The target is a MoaD/ThiS family protein from Kocuria. Its binding site spans a largely hydrophobic strand surface, a neighbouring helix and loops, and the C-terminal tail.

Target sequence: MTVHYFAAAKAARGVETEELDISDLGNGSPTTLADVLAHLGSAHTEGRASGKTLTEVFARCTFLVDGTSSRREDAVPSTGRLDIMPPFAGG

The binder is an antibody Fv, with heavy (HC) and light (LC) chains each numbered sequentially. Residues without a chain label belong to the target.

Starting design: VH: QVQLQQPGTELVNPGASLKMSCKTSGYTDTDYYIHWVKQTPGQGLEWIGAIDLEDGEISYSQKFKGKATLTTDTSSSTAYMQLSSLTSEDSAVYYCARSANYALAYWGQGTSVTVSS VL: QIVLTQSPSSLAVSVGEKVTLSCKSSQSGSENSPFRKLLAWYQQKSGRSPKLLLHWASQLESGVPDRFTGSGSGTDFTLTISSVKAEDLAVYYCQQNHEYTMTFGGGTKLEIK

Predicted starting complex, target first:
């Protein structure tokens, strides 16, 4: 699956896009969005966006799976696109 | 569930200032902005600006810079908008709204402001 | 500044007719980004607050009837009502976020004959 980072998420991760193999993140169950976010947050701990870690940035984000807004408990496909989008800052 | 409460009507004199409230309740899991929107009768919706309830960050529409001032009181979960130097052109309904997924998902009932001349 | 142009400005149709409303943005979102579909539609009945119908151009809000559909990407967006009901009498607005601001279209007034 291809992960796309925007705004503060891009700043905290340090890249705009990456390929991610999610096949093992669900431990035998279908991989959820929560599993993906936990993996990314634990794998990338040193980046910052305005003093926030990637995990802290995730707490306020909207997540699109193949263009559809998804909840953390939702299963995610092994192929496709995840967009990680910090909240609108009005300006 | 998210709710926004606004006073119903305000009658004010020209040249005065008006501070109106938007009290929020319920939770939102992704977005902490309160947006303000003006609607003149028979006209469209105009975005005024937004304020972040968590850190106080503000953005204004260019048209409303110098007219509107946004503030918050986090202890009461209330956002405020002050309009300065009121004229008859400021007579309108003013909505507060909360965003979710980059859209205004939750709206107050609006405050009807009449500037008498 | 981003301009959203809605057309028509008003129309009147009979119950059961199909209606297509247009919203055109002066600026598109970045190529290969979700922002190309970042458009919301609102319904406002007389004397009431706006109600969100769709977000991300085509994603239906909970409780909104499926006779409402949205489409488009980039600069050209449409709202379609497949079979208009009397309760659909309202003004319809589109809205986008651009560079930390929100912009509304001028609205389309839908009347029932």
């Amino acid at each position: 699956m291809t992960v796309h980072y925007f705004a503060a998420a891009k700043a905290a991760r340090g890249v705009e896009t990456e390929e991610l193999d999610i096949s093992d993140l669900g431990n035998g169950s279908p991989t959820t969005l929560a599993d993906v976010l936990a993996h990314l947050g634990s794998a990338h701990t040193e980046g910052r966006a305005s003093g926030k870690t990637l995990t802290e940035v995730f707490a306020r984000c909207t997540f699109l799976v193949d263009g559809t807004s998804s909840r953390r408990e939702d299963a995610v496909p092994s192929t496709g696109r995840l967009d990680i989008m910090p909240p609108f800052a009005g300006g | 569930q998210v709710q926004l409460q606004q006073p119903g009507t305000e009658l004010v004199n020209p040249g005065a200032s008006l501070k109106m409230s938007c009290k929020t309740s319920g939770y939102t899991d992704t977005d902490y902005y309160i947006h303000w929107v003006k609607q003149t009768p028979g006209q469209g919706l105009e975005w005024i600006g937004a304020i972040d309830l968590e850190d106080g960050e503000i953005s204004y529409s260019q048209k409303f810079k110098g007219k509107a001032t946004l503030t918050t009181d986090t202890s009461s979960s209330t956002a405020y908008m002050q309009l300065s130097s009121l004229t008859s052109e400021d007579s309108a309904v003013y909505y507060c709204a909360r965003s979710a997924n980059y859209a205004l998902a939750y709206w107050g009932q609006g405050t009807s402001v009449t500037v008498s001349s | 500044q981003i301009v959203l142009t809605q057309s028509p400005s008003s129309l009147a149709v009979s119950v059961g007719e199909k209606v297509t409303l247009s919203c055109k943005s002066s600026q598109s979102g970045s190529e290969n980004s979700p922002f190309r579909k970042l458009l919301a539609w609102y319904q406002q009945k007389s004397g009431r607050s706006p109600k969100l119908l769709l977000h991300w151009a085509s994603q239906l809000e909970s409780g909104v009837p499926d006779r409402f559909t949205g489409s488009g990407s980039g600069t050209d967006f449409t709202l379609t009502i497949s079979s208009v009901k009397a309760e659909d009498l309202a003004v319809y607005y589109c809205q986008q976020n651009h560079e930390y601001t929100m912009t509304f279209g001028g609205g389309t007034k839908l009347e029932i004959k």

At the outset, HC Asp52 and HC Glu54 form salt bridges with Arg60, the first LC loop covers Phe6 and Met85, and both chains surround Phe88 in the tail. None of these binders has been made or assayed, so all structures and binding effects are predictions.

## Round 1: HC 32

HC Tyr32, which rests against Arg60, changes to Asp. The design ranks better and becomes the parent, the running best against which the next change is judged.

The Asp hardly reaches Arg60, but HC Glu54 now packs against that arginine and HC Tyr33 hydrogen bonds to the Phe88 backbone. Removing the bulky ring may let its neighbours settle.

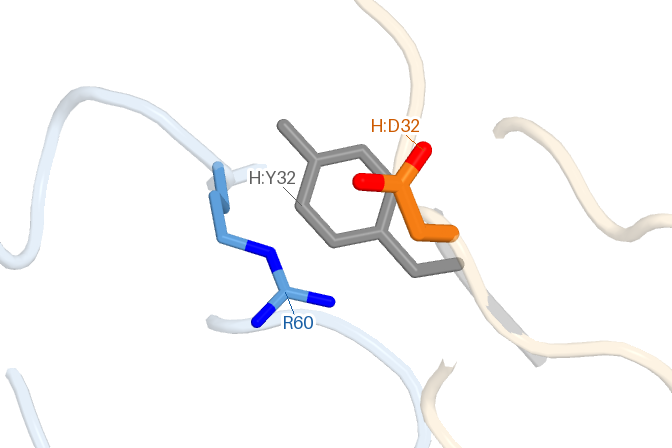
HC Tyr32 to Asp beside Arg60, with the old side chain gray, the new one orange and target residues blue. In every panel, a dashed line is a polar contact in that particular model; the text goes by what most predictions agree on, which may be fewer bonds.

## Round 2: HC 102 and LC 100

The changes are HC Tyr102 to Leu and LC Tyr100 to Arg. The HC tyrosine contacts Thr62, Met85 and Pro86, hydrogen bonding to the proline's backbone, while the LC tyrosine lies against Phe88 and Ala89. The pair is predicted to improve binding and is kept.

The Leu meets Pro87 and Ala89, and the Arg stays on Phe88. LC Phe35 gains Ala89 and Gly90, and LC Ser30 makes a backbone hydrogen bond with Gly91. A better-seated tail may explain the gain, though neither change can be credited alone.

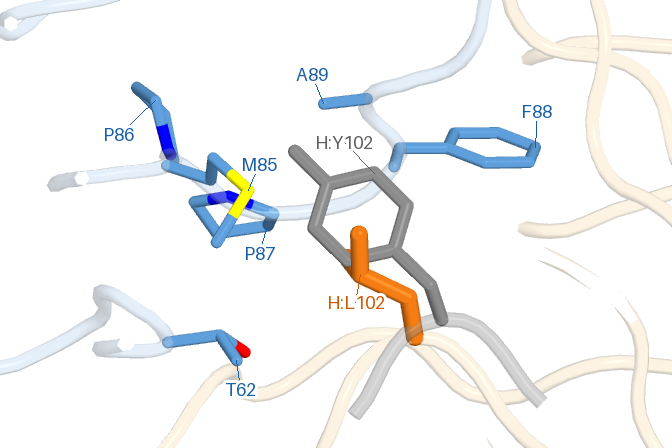
HC Tyr102 to Leu, with Thr62 and the stretch from Met85 to Ala89.

## Round 3: HC 31 and 33, LC 35 and 100

This round combines HC Asp31 to Val, HC Tyr33 to Phe, LC Phe35 to Leu and LC Arg100 to Lys. All four original residues touch the tail, and LC Phe35 also covers Phe6 and Met85. The variant scores far below the parent and is dropped.

The Phe and Lys preserve their predecessors' contacts, but the Val leaves Pro87 and the Leu loses Phe6 and Gly91. Thinner packing is a plausible cause.

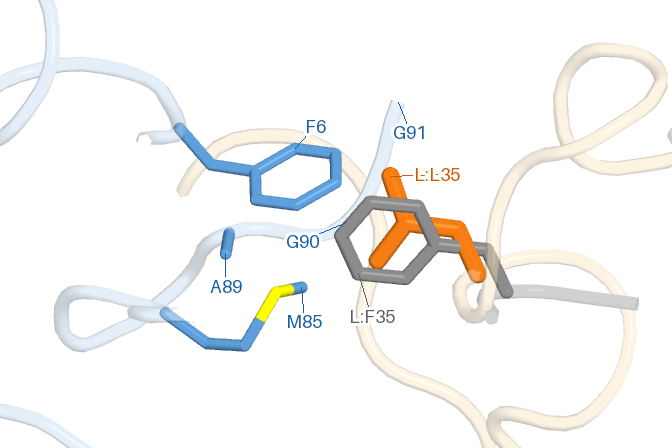
LC Phe35 to Leu, with Phe6, Met85, Ala89, Gly90 and Gly91.

## Round 4: HC 30 and 33

HC Thr30, which has no lasting target contact, becomes Trp, and HC Tyr33, lying on Pro87 and Phe88, becomes Ser. The result ranks far worse, so the parent stands.

Although the Trp reaches Thr62 and Arg71, the Ser only grazes Phe88, and HC Glu54 loses its salt bridge to Arg60. The added surface probably cannot replace an aromatic ring against the tail.

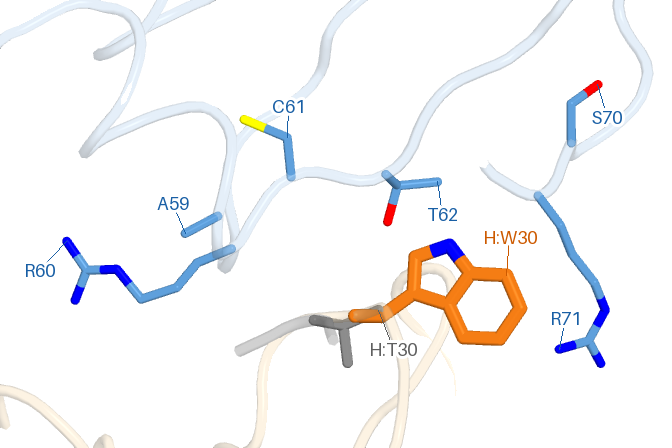
HC Thr30 to Trp, near Arg60, Thr62 and Arg71.

## Round 5: HC 102, LC 37, 98 and 100

HC Leu102 to His accompanies LC Lys37 to Asn, LC His98 to Gln and LC Arg100 to Tyr. In the parent, the Leu contacts Pro87 and Ala89, the Arg contacts Phe88, and the other two make little or no contact. The set is predicted to impair binding greatly and is discarded.

The new His hydrogen bonds to Thr62 and the Tyr to the Pro86 backbone. However, the binder shifts, taking LC Pro34 off Leu64 and LC Phe35 off Ala89, which may cost more than those bonds return.

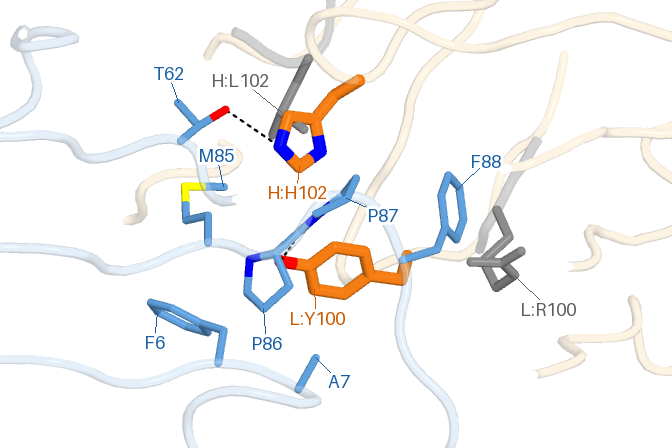
HC Leu102 to His and LC Arg100 to Tyr, with Phe6, Ala7, Thr62 and Met85 through Phe88.

## Round 6: HC 33 and 58, LC 32 and 101

HC Tyr33 to Trp comes with HC Ile58 to Thr, LC Asn32 to Asp and LC Thr101 to Pro. Of the old residues, only the Tyr makes substantial contact, with Pro87 and Phe88. Scoring above the parent, this design carries all four changes forward.

The Trp holds the same partners, the other three remain peripheral, and HC Asp31 gains contact with Arg60. A broader ring may cover the tail better, but effects of the other changes on loop shape or charge cannot be excluded.

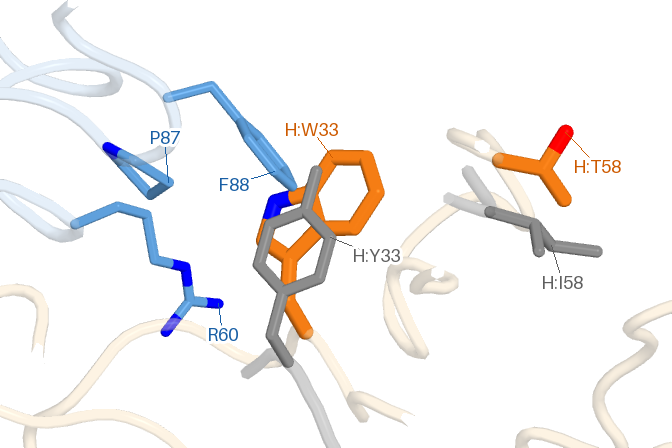
HC Tyr33 to Trp and HC Ile58 to Thr, with Arg60, Pro87 and Phe88.

## Round 7: LC 35

LC Phe35, nestled against Phe6, Met85, Ala89 and Gly90, changes to Tyr. It ranks worse, and Phe stays.

The Tyr loses Gly90, and a salt bridge between HC Glu54 and Lys52 disappears. The hydroxyl may be poorly accommodated in this mostly nonpolar patch.

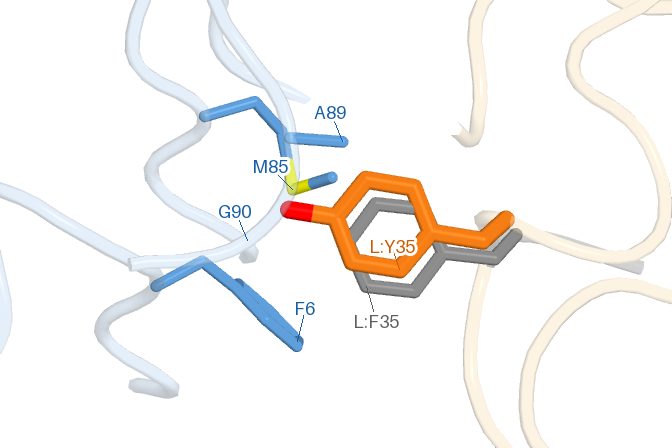
LC Phe35 to Tyr among Phe6, Met85, Ala89 and Gly90.

## Round 8: HC 31 and LC 100

HC Asp31, touching Arg60 and Pro87, becomes Trp, while LC Arg100, on Phe88, becomes Ile. The pair scores far below the parent and is set aside.

The Trp retains Arg60 but not Pro87, and the Ile leaves Phe88, merely brushing Ala89. Both positions give up tail contact, a likely source of the decline.

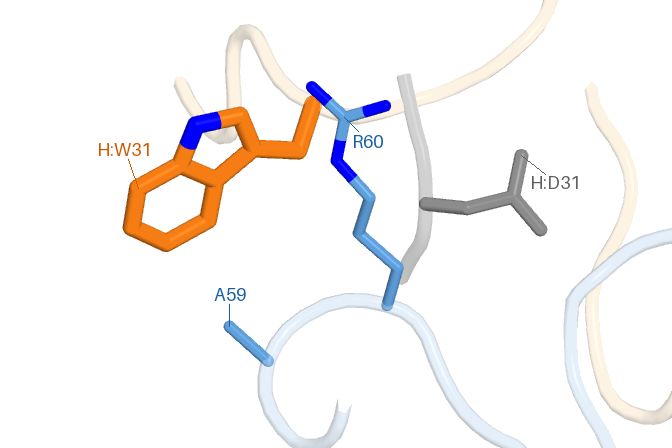
HC Asp31 to Trp near Ala59 and Arg60, with the old binder overlaid on the new pose.

## Round 9: HC 32

HC Asp32, which in the current parent forms a salt bridge with Arg60, changes to Gly. This is predicted to improve binding, and Gly is adopted.

The Gly scarcely touches Arg60 and nothing new forms, so the contacts do not explain the gain. The progression from Tyr to Asp to Gly suggests that space or backbone freedom matters more here than charge.

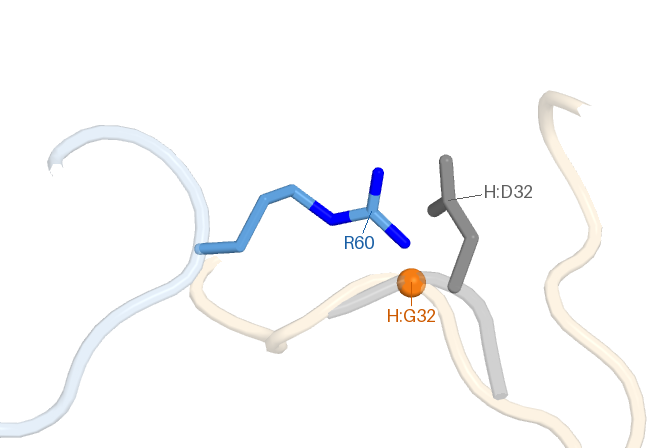
HC Asp32 to Gly beside Arg60.

## Round 10: LC 33

LC Ser33, in marginal contact with Arg81, changes to Trp. The design ranks far worse and is not kept.

The Trp spreads over Asp66, Gly67 and Arg81, and packing increases elsewhere, so lost contact is not the explanation. Covering charged groups with a large ring may strip their water without compensation.

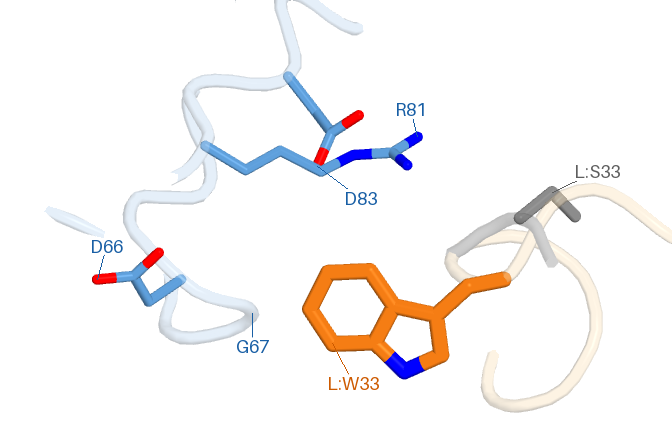
LC Ser33 to Trp, with Asp66, Gly67, Arg81 and Asp83.

## Round 11: LC 59

LC Gln59 to Asn shortens a side chain that hydrogen bonds to the backbone of Gly67 and Ser69 and leans on Thr68. Predicted binding is sharply impaired, and the parent keeps Gln.

The Asn only skims these residues. It carries the same amide but, with one methylene fewer, apparently cannot place it within bonding distance.

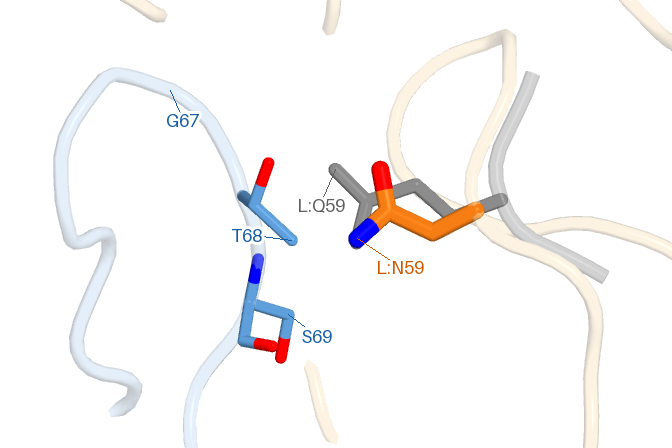
LC Gln59 to Asn beside Gly67, Thr68 and Ser69.

## Round 12: HC 33 and 54

HC Trp33, on Pro87 and Phe88, changes to Gln, and HC Glu54, salt-bridged to Arg60, changes to Tyr. The variant scores below the parent, and neither change is retained.

The Gln holds Pro87 but loses Phe88, while the Tyr hardly meets Arg60. Lost aromatic packing, the lost charge pair or both could be responsible.

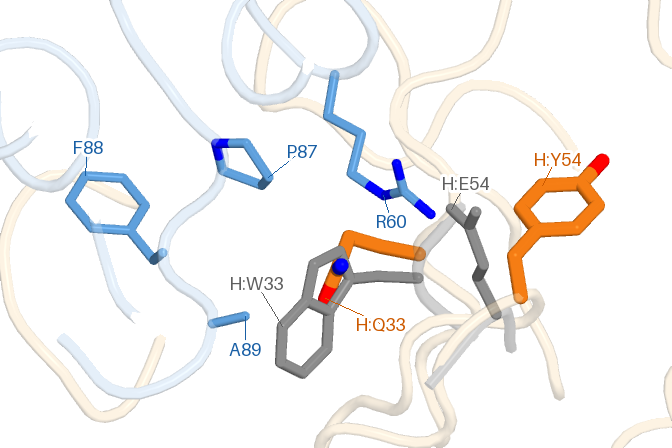
HC Trp33 to Gln and HC Glu54 to Tyr, with Arg60, Pro87, Phe88 and Ala89.

## Round 13: HC 52

HC Asp52, another salt-bridge partner of Arg60, becomes Trp. This ranks far worse, leaving the parent unchanged.

The ring lies against Arg60, which now pairs with HC Asp55 and HC Glu57 instead of HC Asp52 and HC Glu54. HC Asp31 also leaves Pro87. The placement of the acids seems to matter, since substitute salt bridges do not rescue the design.

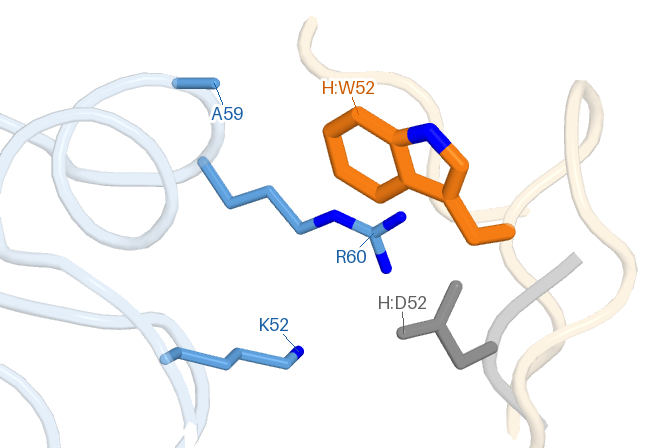
HC Asp52 to Trp, with Lys52, Ala59 and Arg60.

## Round 14: HC 101

HC Asn101, hydrogen bonded to Ser69, changes to Gly. The change is predicted to impair binding severely and is rejected.

The Gly makes only faint contact with Thr62. Despite extra packing by HC Leu102, the missing hydrogen bond and a more flexible loop probably dominate.

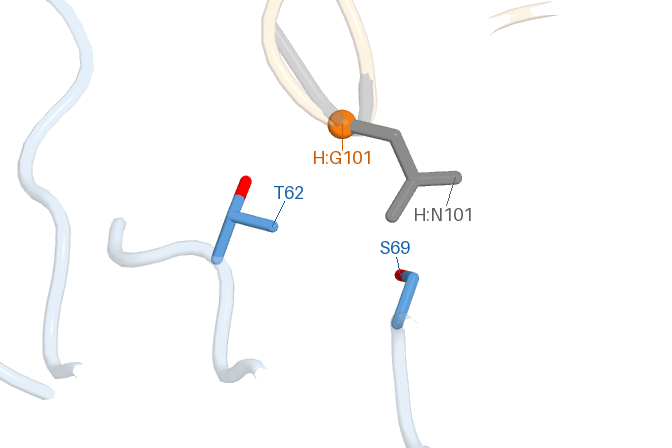
HC Asn101 to Gly, with Thr62 and Ser69.

## Round 15: HC 35

HC His35, which sits against Phe88, changes to Tyr. The design scores above the parent and replaces it.

The Tyr still contacts Phe88, although HC Trp47 no longer does. Thr62 gains hydrogen bonds from the backbones of HC Asn101 and HC Leu102, plus packing from LC Trp56. The larger ring may act indirectly, adjusting how these loops meet the strand.

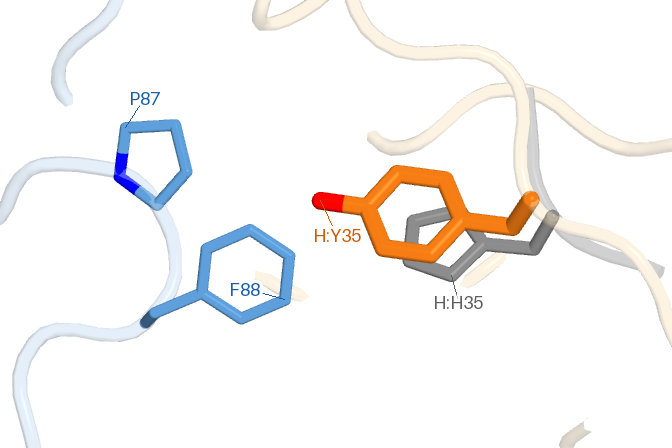
HC His35 to Tyr beside Pro87 and Phe88.

## The resulting design

The design from round 15 is the best overall and ranks far better than the start, with a confidently predicted interface. It carries HC Gly32, HC Trp33, HC Tyr35, HC Thr58 and HC Leu102, together with LC Asp32, LC Arg100 and LC Pro101.

Final design: VH: QVQLQQPGTELVNPGASLKMSCKTSGYTDTDGWIYWVKQTPGQGLEWIGAIDLEDGETSYSQKFKGKATLTTDTSSSTAYMQLSSLTSEDSAVYYCARSANLALAYWGQGTSVTVSS VL: QIVLTQSPSSLAVSVGEKVTLSCKSSQSGSEDSPFRKLLAWYQQKSGRSPKLLLHWASQLESGVPDRFTGSGSGTDFTLTISSVKAEDLAVYYCQQNHERPMTFGGGTKLEIK

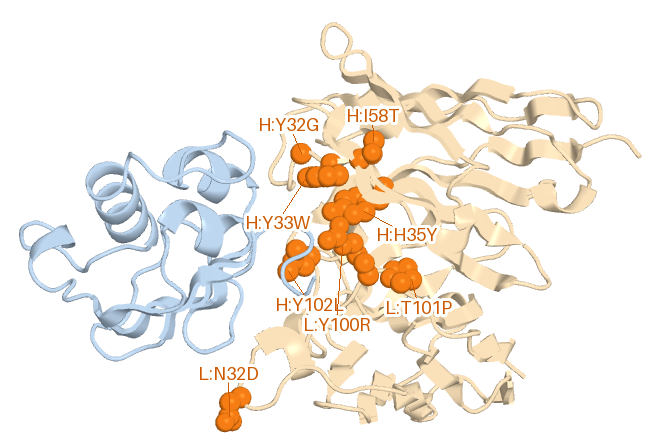
The final complex, with the target pale blue, the binder pale orange and side chains that differ from the start as orange spheres.

## What the target asks of a binder

The predictions favor aromatic packing around the tail, with HC Trp33 on Pro87 and Phe88 and HC Tyr35 on Phe88. LC Arg100 extends this hold to Gly91, although it and HC Trp33 are only ever assessed alongside other changes. On the strand surface around Phe6, Leu64 and Met85, the favored design uses the hydrophobic rings of LC Pro34, LC Phe35 and LC Trp56.

At the polar rim, the predictions favor precise reach: acids at HC 52 and HC 54 for Arg60, Asn at HC 101 for Ser69, and Gln at LC 59 for the backbone of Gly67 and Ser69. HC 32 does best when small. They disfavor Trp at HC 52 or LC 33, a hydroxyl on LC Phe35, and trading these well-placed interactions for extra contact elsewhere.